Researcher: The target is an FBD domain-containing protein from Fagales, possibly just one domain of it.

Target sequence: MVPNIQSRQALTYAVEVAELLPHMPIFKNLEYLAFDESLVNLDSVALLKILQKSPCLKTMEFYGEINLSLDCERNDRILDPVPPCFLSQLNCIKVCNYEGDEKELSAVKILLKNAVALDKMVITCSHHFVEDLENLKKVHEQLLKLRRGSKHCELVFDLYLS

Starting binder, 76 residues: MAITIAEQVLYNEETKRYYAVWSITIYDEDTGEKLLNIKLYDDAFGGYETEEEAEKRSDEMFELMEEAVEEYEKSR

Backbone model:
């Protein structure tokens, strides 16, 4: 079954995906990745492999939540080895629909630590925070405390994207 | 596990240019659960003046991905 994709051409293969991805071409002109999933696990091997194939990437945008797997026991191995784009080209990360739970905060922490060329991280909190401004303030303060691998990284905190 | 590779061309009303876009979807073929769905946007050249130029670009990368999968399948 082909996933819900509106496209000119699509092909589907039943394969060992982790073994296939190293063989994919280098996306040498790719500057923008968007993740349409409601939830993206930052410790995904597939994600790491795609990032390694994207040396000129400038922007990543997560439309849903990001988190870490419950089964991940070594957080220092996430994004290991650090993708080359994180060291030079990746200057903007956008996180939409931020819910503020502990796994999501941990995922943001790892992104900020490893994206050493980052100019800006834009975090847009989910609509739910409109009804709980005290929690919104707490979440903002938690994010401001995070260490940044990039000295000039600006944290843009937004409640409403409409 | 399954992987879907796809390509499309999008028109941007602000720039009035056409863009090549690829997608990679990884899912559990038994349950249909999407594990990763990524759109890759070719923005390096500010887009293309004509739809045909963008289509040629998106076809080129799609063919490279198709070749990679086919070579992998043969090596198994």

What is the site like?

Modeller: The binder's first strand pairs with target residues Arg8 to Val15, and its third with Tyr32 to Asp36. Its helix covers a largely hydrophobic surface including the target's Leu11, Tyr13, Leu20, Met24 and Phe27. All structures and binding outcomes here are computed from models, not measured.

Researcher: Binder Leu40 rests on the target's Phe27, Leu30 and Leu33, Arg57 grazes Asn29, and Tyr72 lies against Val15, Glu19, Leu20 and His23. Would Leu40→Gln/Arg57→Leu/Tyr72→Val strengthen the grip?

Modeller: No, the predicted grip weakens, and no reliable pose emerges. Valine may be too short to cover Tyr72's patch, though the substitutions can't be separated. The start remains the running best.

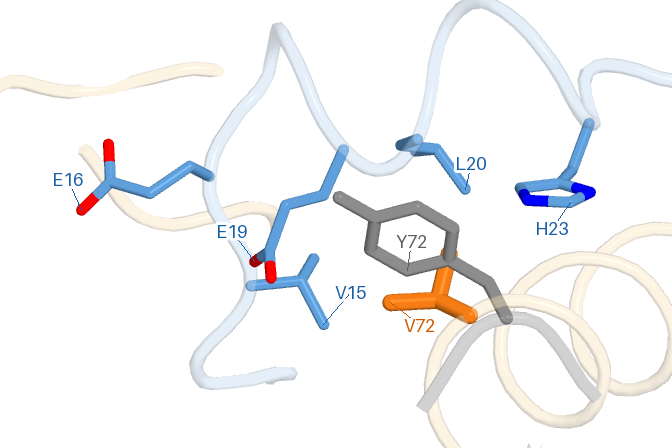
Binder Tyr72→Val near Val15, Glu19, Leu20 and His23, with the old side chain gray, the new one orange and target residues blue. The close-ups each come from a single predicted structure, whose polar contacts are dashed; the text follows the consensus of the predictions, so the two can differ.

Researcher: Binder Met1 pairs with the target's Val15 and touches Val17, Thr4 hydrogen-bonds to Thr12, and Arg57 grazes Asn29. How does Met1→Phe/Thr4→Asp/Arg57→Lys rate for affinity?

Modeller: Strongly negative, in the prediction, with no trustworthy placement. Aspartate favors strands less than threonine does, which might disturb the pairing.

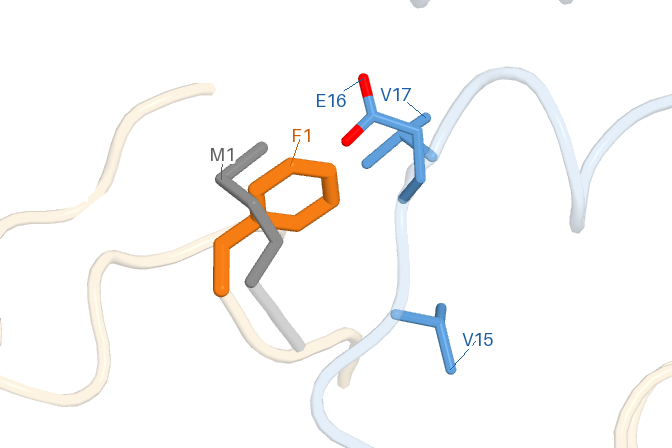
Binder Met1→Phe beside target Val15, Glu16 and Val17.

Researcher: Binder Ala6 touches the target's Ala10, Glu7 salt-bridges Arg8, Phe62 covers Gln9 to Leu11, and Leu64 meets Pro25. Is Ala6→Gly/Glu7→Lys/Phe62→Trp/Leu64→Met better, worse or a tie?

Modeller: Much worse, as modelled, and the pose is uncertain. Glycine could loosen the strand, or tryptophan crowd it.

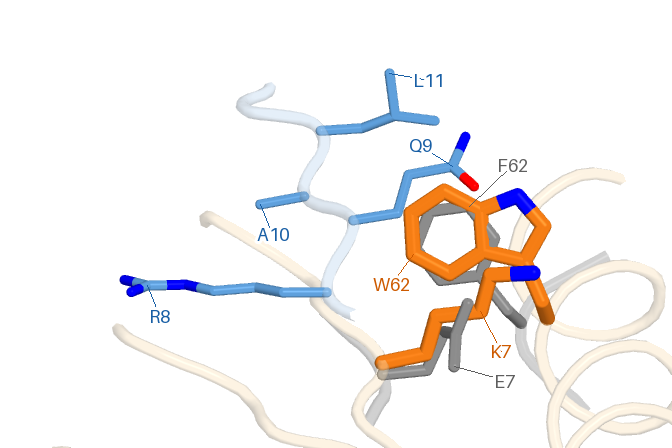
Binder Glu7→Lys and Phe62→Trp near target Arg8 to Leu11.

Researcher: Binder Gln8 hydrogen-bonds to the target's Gln6 backbone, Asn37 pairs with Asp36, and loop residue Ala44 touches Asn29. Does Gln8→Glu/Asn37→Asp/Ala44→Tyr improve binding?

Modeller: Yes, by prediction, and it becomes the running best. Glu8 lies against the target's Gln6 and Ser7. Asp37 keeps its pairing despite the like charge and adds a backbone hydrogen bond with Glu37. Tyr44 meets Tyr32, and binder residues 41, 43 and 44 form new backbone bonds with Asn29 or Glu31. That longer pairing may explain the gain.

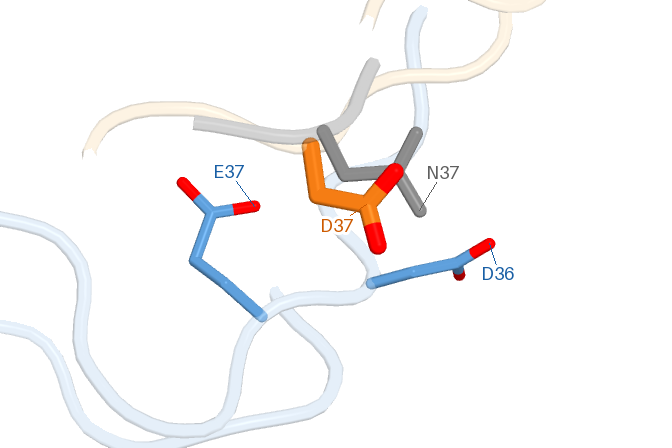
Binder Asn37→Asp beside target Asp36 and Glu37.

Researcher: Binder Asp43 pairs with the target's Asn29, near Glu31, and helix residue Val69 touches Tyr13 and Leu20. Will Asp43→Asn/Val69→Ile bind worse?

Modeller: No, it is predicted to bind better, and both carry forward. Asn43 keeps the backbone bond without the like charge near Glu31, while Ile69 brings more hydrocarbon to the same partners. Either could help.

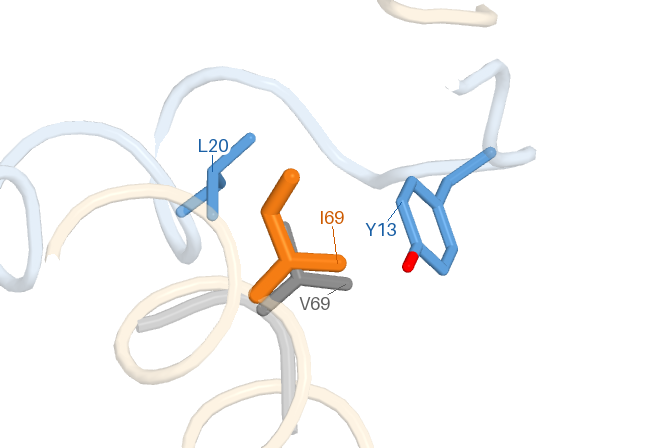
Binder Val69→Ile against target Tyr13 and Leu20.

Researcher: Binder Ala2 skims the target's Tyr13 to Val15, Asp42 skims Asn29 and Leu30, and Phe45 contacts Glu31, Tyr32 and Lys58. Is Ala2→Tyr/Asp42→Tyr/Phe45→Tyr tighter or looser than the running best?

Modeller: Far looser, as computed. Tyr2 reaches the target's Thr12 and Ala14, Tyr42 presses on Asn29 and Leu30, and Tyr45 trades Tyr32 for a hydrogen bond to Thr59. These contacts don't explain so large a drop.

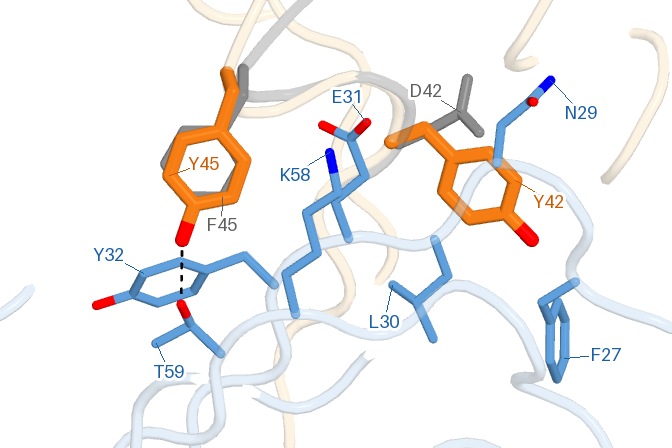
Binder Phe45→Tyr and Asp42→Tyr near target Asn29 to Tyr32, Lys58 and Thr59.

Researcher: Binder Glu29 grazes the target's Ala14, Ile38 sits against Leu33, Phe35 and Ile50, and Leu40 against Phe27, Leu30 and Leu33. Would Glu29→His/Ile38→Lys/Leu40→Trp strengthen the grip?

Modeller: No, the modelled grip is far weaker, with no dependable pose. Burying lysine among hydrophobic residues is probably costly, and tryptophan may not fit.

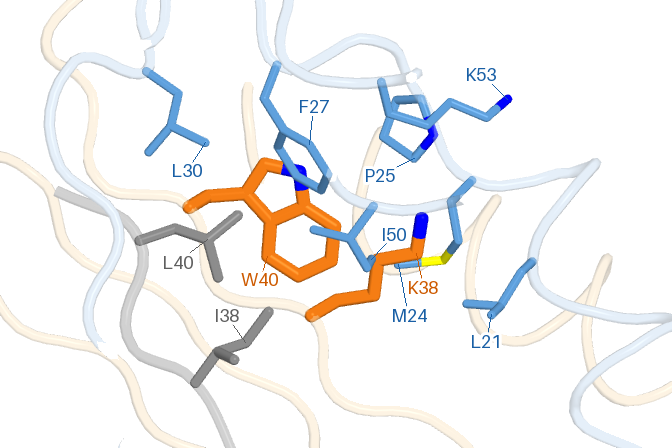
Binder Ile38→Lys and Leu40→Trp, overlaid on the earlier design's pose, near target Phe27, Leu30 and Ile50.

Researcher: Binder Glu7 contacts the target's Arg8 and Gln9, Leu10 has no steady partner, and Phe45 contacts Glu31, Tyr32 and Lys58. How would you rate Glu7→Lys/Leu10→Glu/Phe45→Ser?

Modeller: Positive for predicted affinity, giving a new running best. Lys7 loses the target's Arg8 but holds Gln9, Glu10 stays unengaged, and Ser45 hydrogen-bonds to Glu31. Binder Lys34 gains a salt bridge to Asp36. These polar contacts may outweigh the lost ones, and Lys7 alone probably doesn't explain its earlier variant's drop.

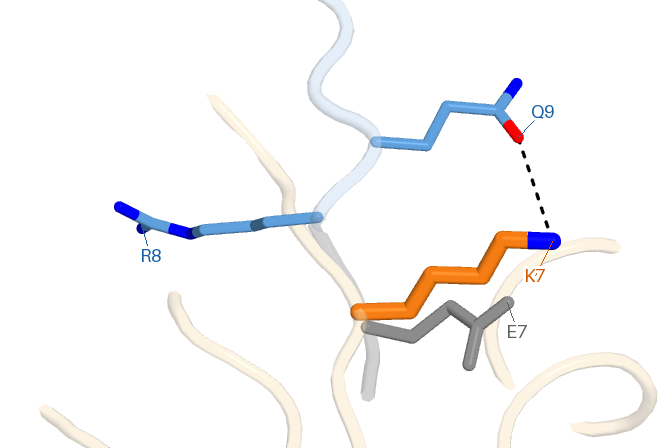
Binder Glu7→Lys beside target Arg8 and Gln9.

Researcher: Binder Ala2 skims the target strand around Ala14, Ile26 touches Val17, and Ile69 covers Tyr13, Leu20 and Met24. Better, worse or tie for Ala2→His/Ile26→Gln/Ile69→Ser?

Modeller: Much worse, by prediction. His2 meets the target's Thr12 and Ala14, but Gln26 hardly reaches Val17 and Ser69 loses Met24. Polar side chains likely cover these greasy patches poorly.

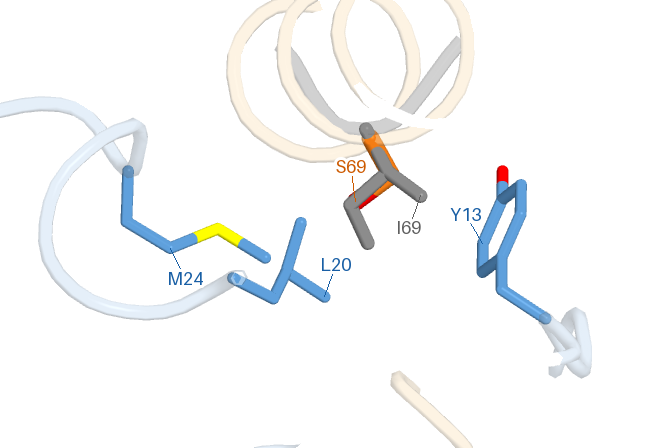
Binder Ile69→Ser near target Tyr13, Leu20 and Met24.

Researcher: Binder Lys7 holds the target's Gln9, Ile24 brushes Phe27 and Ile50, Glu66 touches Leu11, and Glu73 touches Val15. Does Lys7→Met/Ile24→Glu/Glu66→Gln/Glu73→Leu improve binding?

Modeller: No, predicted binding falls sharply. Met7 keeps only backbone pairing, Gln66 stays on the target's Leu11, and Leu73 shifts to Tyr13. Glu24 puts a charge near Leu21, Met24 and Ile50, a plausible penalty.

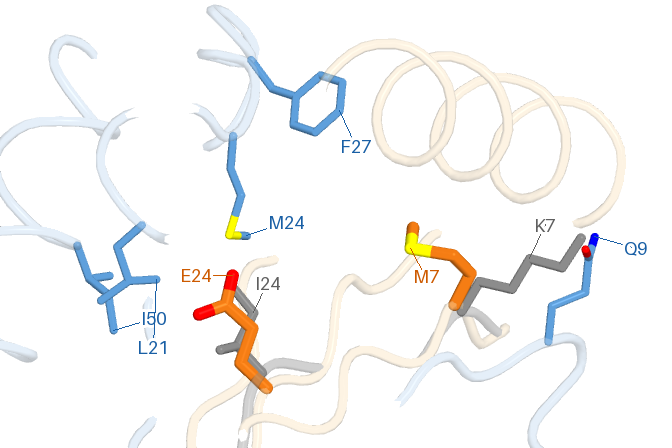
Binder Lys7→Met and Ile24→Glu with target Gln9, Leu21, Met24 and Ile50.

Researcher: Binder Ala6 touches the target's Ala10, Leu40 its Phe27, Leu30 and Leu33, and Tyr44 its Glu31 and Tyr32. Will Ala6→Leu/Leu40→Gln/Tyr44→Trp bind worse?

Modeller: Yes, far worse in the model. Leu6 adds contact with the target's Arg8, but Gln40 retains only Leu30, and Trp44 scarcely reaches Glu31. Binder Tyr41 also loses its backbone bond there, suggesting that the pairing frays.

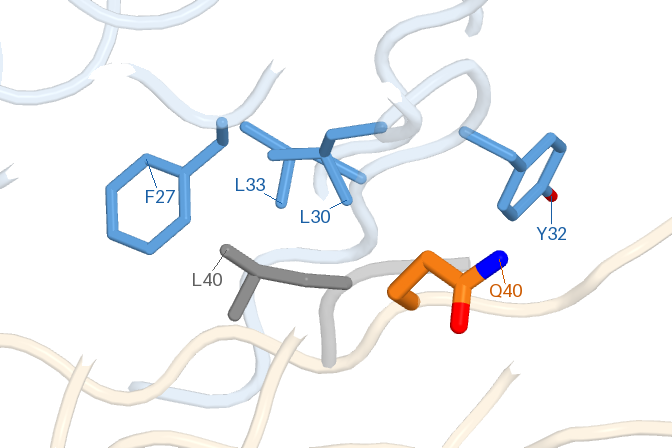
Binder Leu40→Gln near target Phe27, Leu30 and Leu33.

Researcher: Binder Ile5 pairs with the target's Leu11 and touches Tyr13, Leu40 meets Phe27, Leu30 and Leu33, and Ile69 covers Tyr13, Leu20 and Met24. Tighter or looser with Ile5→Phe/Leu40→Ile/Ile69→Asn?

Modeller: Much looser, as predicted. Phe5 loses the target's Tyr13, Ile40 loses Leu33, and Asn69 keeps only Tyr13. Backbone bonds to Glu31 go too. Again, a polar residue at binder position 69 is a suspect.

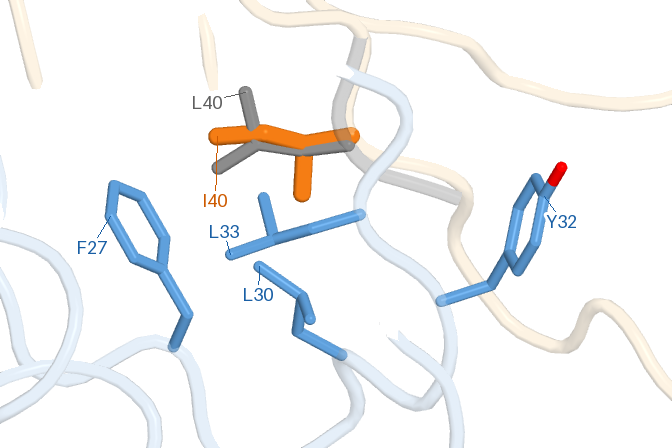
Binder Leu40→Ile near target Phe27, Leu30 and Leu33.

Researcher: Binder Thr4 hydrogen-bonds to the target's Thr12, and Asp42 skims Asn29 and Leu30. Would Thr4→Ser/Asp42→Tyr strengthen the grip?

Modeller: No, the computed grip weakens greatly. Ser4 keeps its bond and Tyr42 gains one to the target's Asn29, although binder Lys34 loses its salt bridge. The local contacts leave this unexplained, but both variants with Tyr42 fare badly.

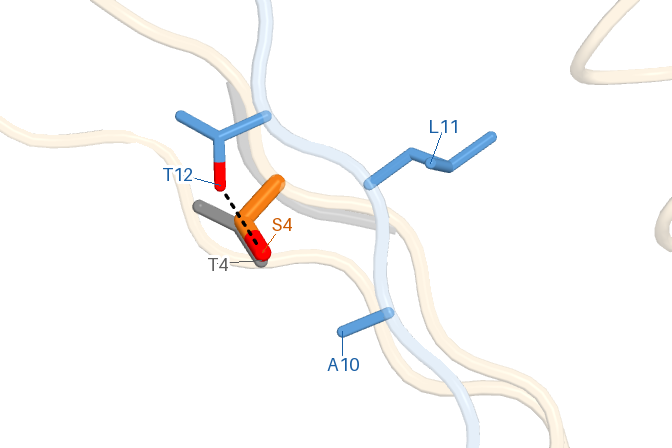
Binder Thr4→Ser beside target Ala10, Leu11 and Thr12.

Researcher: Binder Ala6 touches the target's Ala10, Lys7 holds Gln9, Glu13 has no steady partner, and Asp42 skims Asn29 and Leu30. What is your rating for Ala6→Val/Lys7→Tyr/Glu13→Leu/Asp42→Trp?

Modeller: Strongly negative for predicted affinity, with no reliable pose to inspect. Bulk at binder position 42 is again a possible cause.

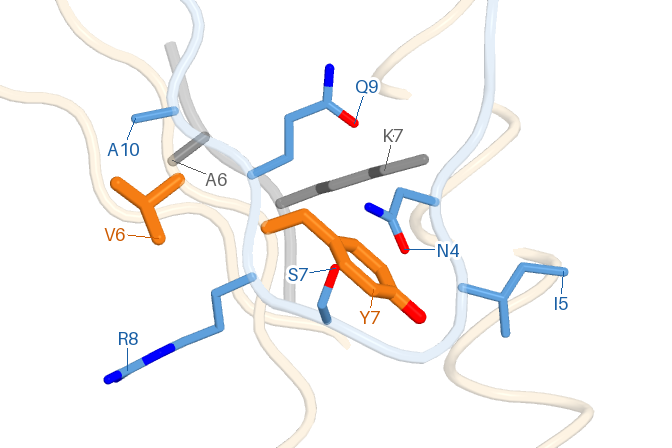
Binder Lys7→Tyr and Ala6→Val near target Ser7 to Ala10.

Researcher: Binder Tyr41 pairs with the target's Glu31 and Tyr32 and leans on the latter, while Ser45 hydrogen-bonds to Glu31. Is Tyr41→Leu/Ser45→Gln better, worse or a tie?

Modeller: Much worse, as modelled. Leu41 keeps the pairing and still touches the target's Tyr32, but Gln45 loses Glu31. Losing the aromatic ring or the loop's anchor could be responsible.

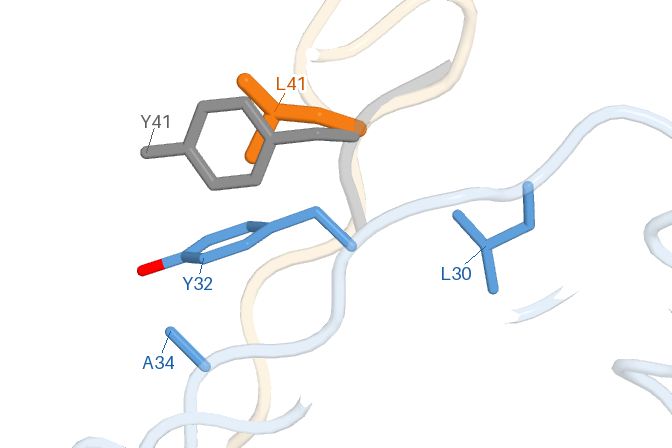
Binder Tyr41→Leu near target Leu30, Tyr32 and Ala34.

Researcher: Binder Tyr27 grazes the target's Thr12, Tyr41 lies along Glu31 and Tyr32, and Asp42 skims Asn29 and Leu30. Does Tyr27→Arg/Tyr41→Ala/Asp42→Glu improve binding?

Modeller: No, predicted binding worsens. Arg27 finds no steady partner, Ala41 retains the pairing, and Glu42 rests on the target's Asn29 and Leu30. Alanine presumably covers less of Tyr32 than a ring does.

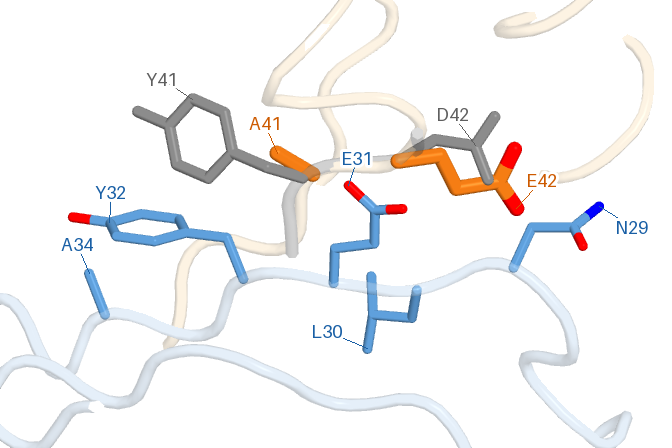
Binder Tyr41→Ala and Asp42→Glu along target Asn29 to Tyr32.

Researcher: Binder Lys7 holds the target's Gln9, and Glu73 touches Val15. Will Lys7→Tyr/Glu73→Val bind worse?

Modeller: Yes, worse by prediction. Tyr7 keeps backbone pairing with the target's Gln9 but loses the side-chain hydrogen bond, and Val73 has no steady contact. Either loss may matter.

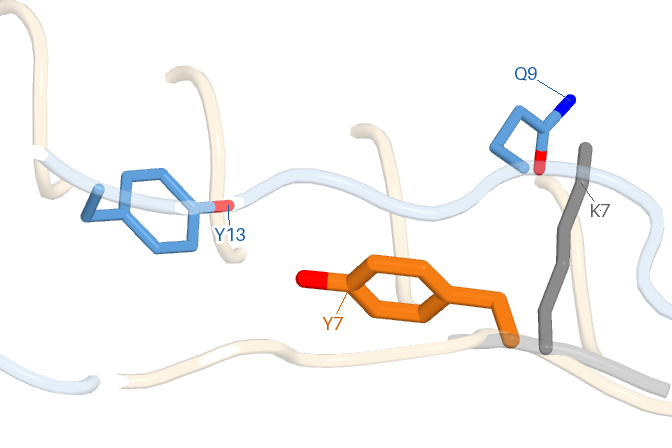
Binder Lys7→Tyr with target Gln9 and Tyr13.

Researcher: Binder Ser23 grazes the target's Arg8, Leu40 meets Phe27, Leu30 and Leu33, Arg57 grazes Asn29, and Glu66 touches Leu11. Is Ser23→Glu/Leu40→Gly/Arg57→Val/Glu66→Lys tighter or looser?

Modeller: Tighter, as computed, and all are kept. Glu23 salt-bridges the target's Arg8, Lys66 stays on Leu11, and Val57 has no steady partner. Gly40 makes little contact, but binder Trp22 now rests on Phe27 and Leu30. Glycine may make room for that ring in a way glutamine, isoleucine and tryptophan do not, though no variant isolates it.

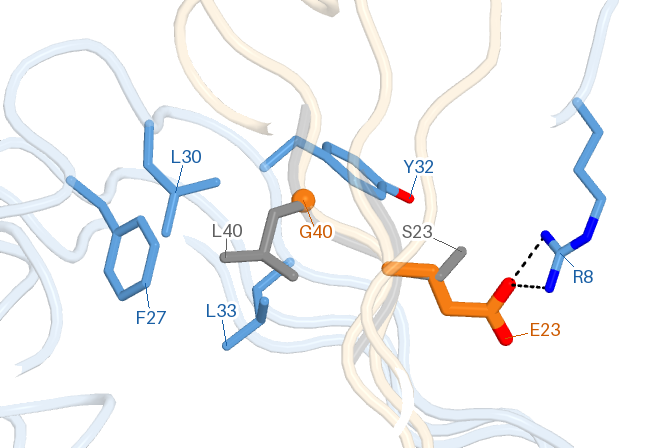
Binder Leu40→Gly and Ser23→Glu with target Arg8, Phe27, Leu30 and Leu33.

Researcher: Which design is best overall?

Modeller: That last variant, with a confidently modelled interface and much better predicted binding than the start.

Final sequence: MAITIAKEVEYNEETKRYYAVWEITIYDEDTGEKLLDIKGYDNYSGGYETEEEAEKVSDEMFELMKEAIEEYEKSR

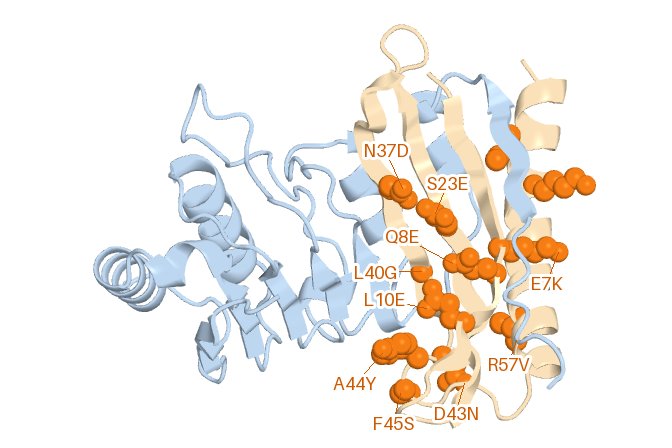
The final complex, with the target pale blue, the binder pale orange and side chains that differ from the start as orange spheres.

Researcher: What does this target want from a binder?

Modeller: The predictions favor backbone pairing on both sides: binder residues 1 to 7 along the target's Gln9 to Val15, and 37 to 45 along Asn29 to Asp36. They favor hydrophobic cover too, with binder Ile3, Ile5 and Ile69 on Tyr13, Ile38 against Leu33, Phe35 and Ile50, Trp22 and Met65 on Phe27, and Tyr41 and Tyr44 on Tyr32.

Around that core they favor matched polar partners: binder Glu8 and Glu23 for the target's Arg8, Lys7 for Gln9, Lys34 for Asp36, and neutral Asn43 and Ser45 near Glu31.

They disfavor charge at binder positions 24 and 38, polar residues at 69, larger side chains at 42, and losing the ring at 41. Position 40 can be tiny when a neighbor covers its patch. Since the substitutions come in groups, each preference remains an inference.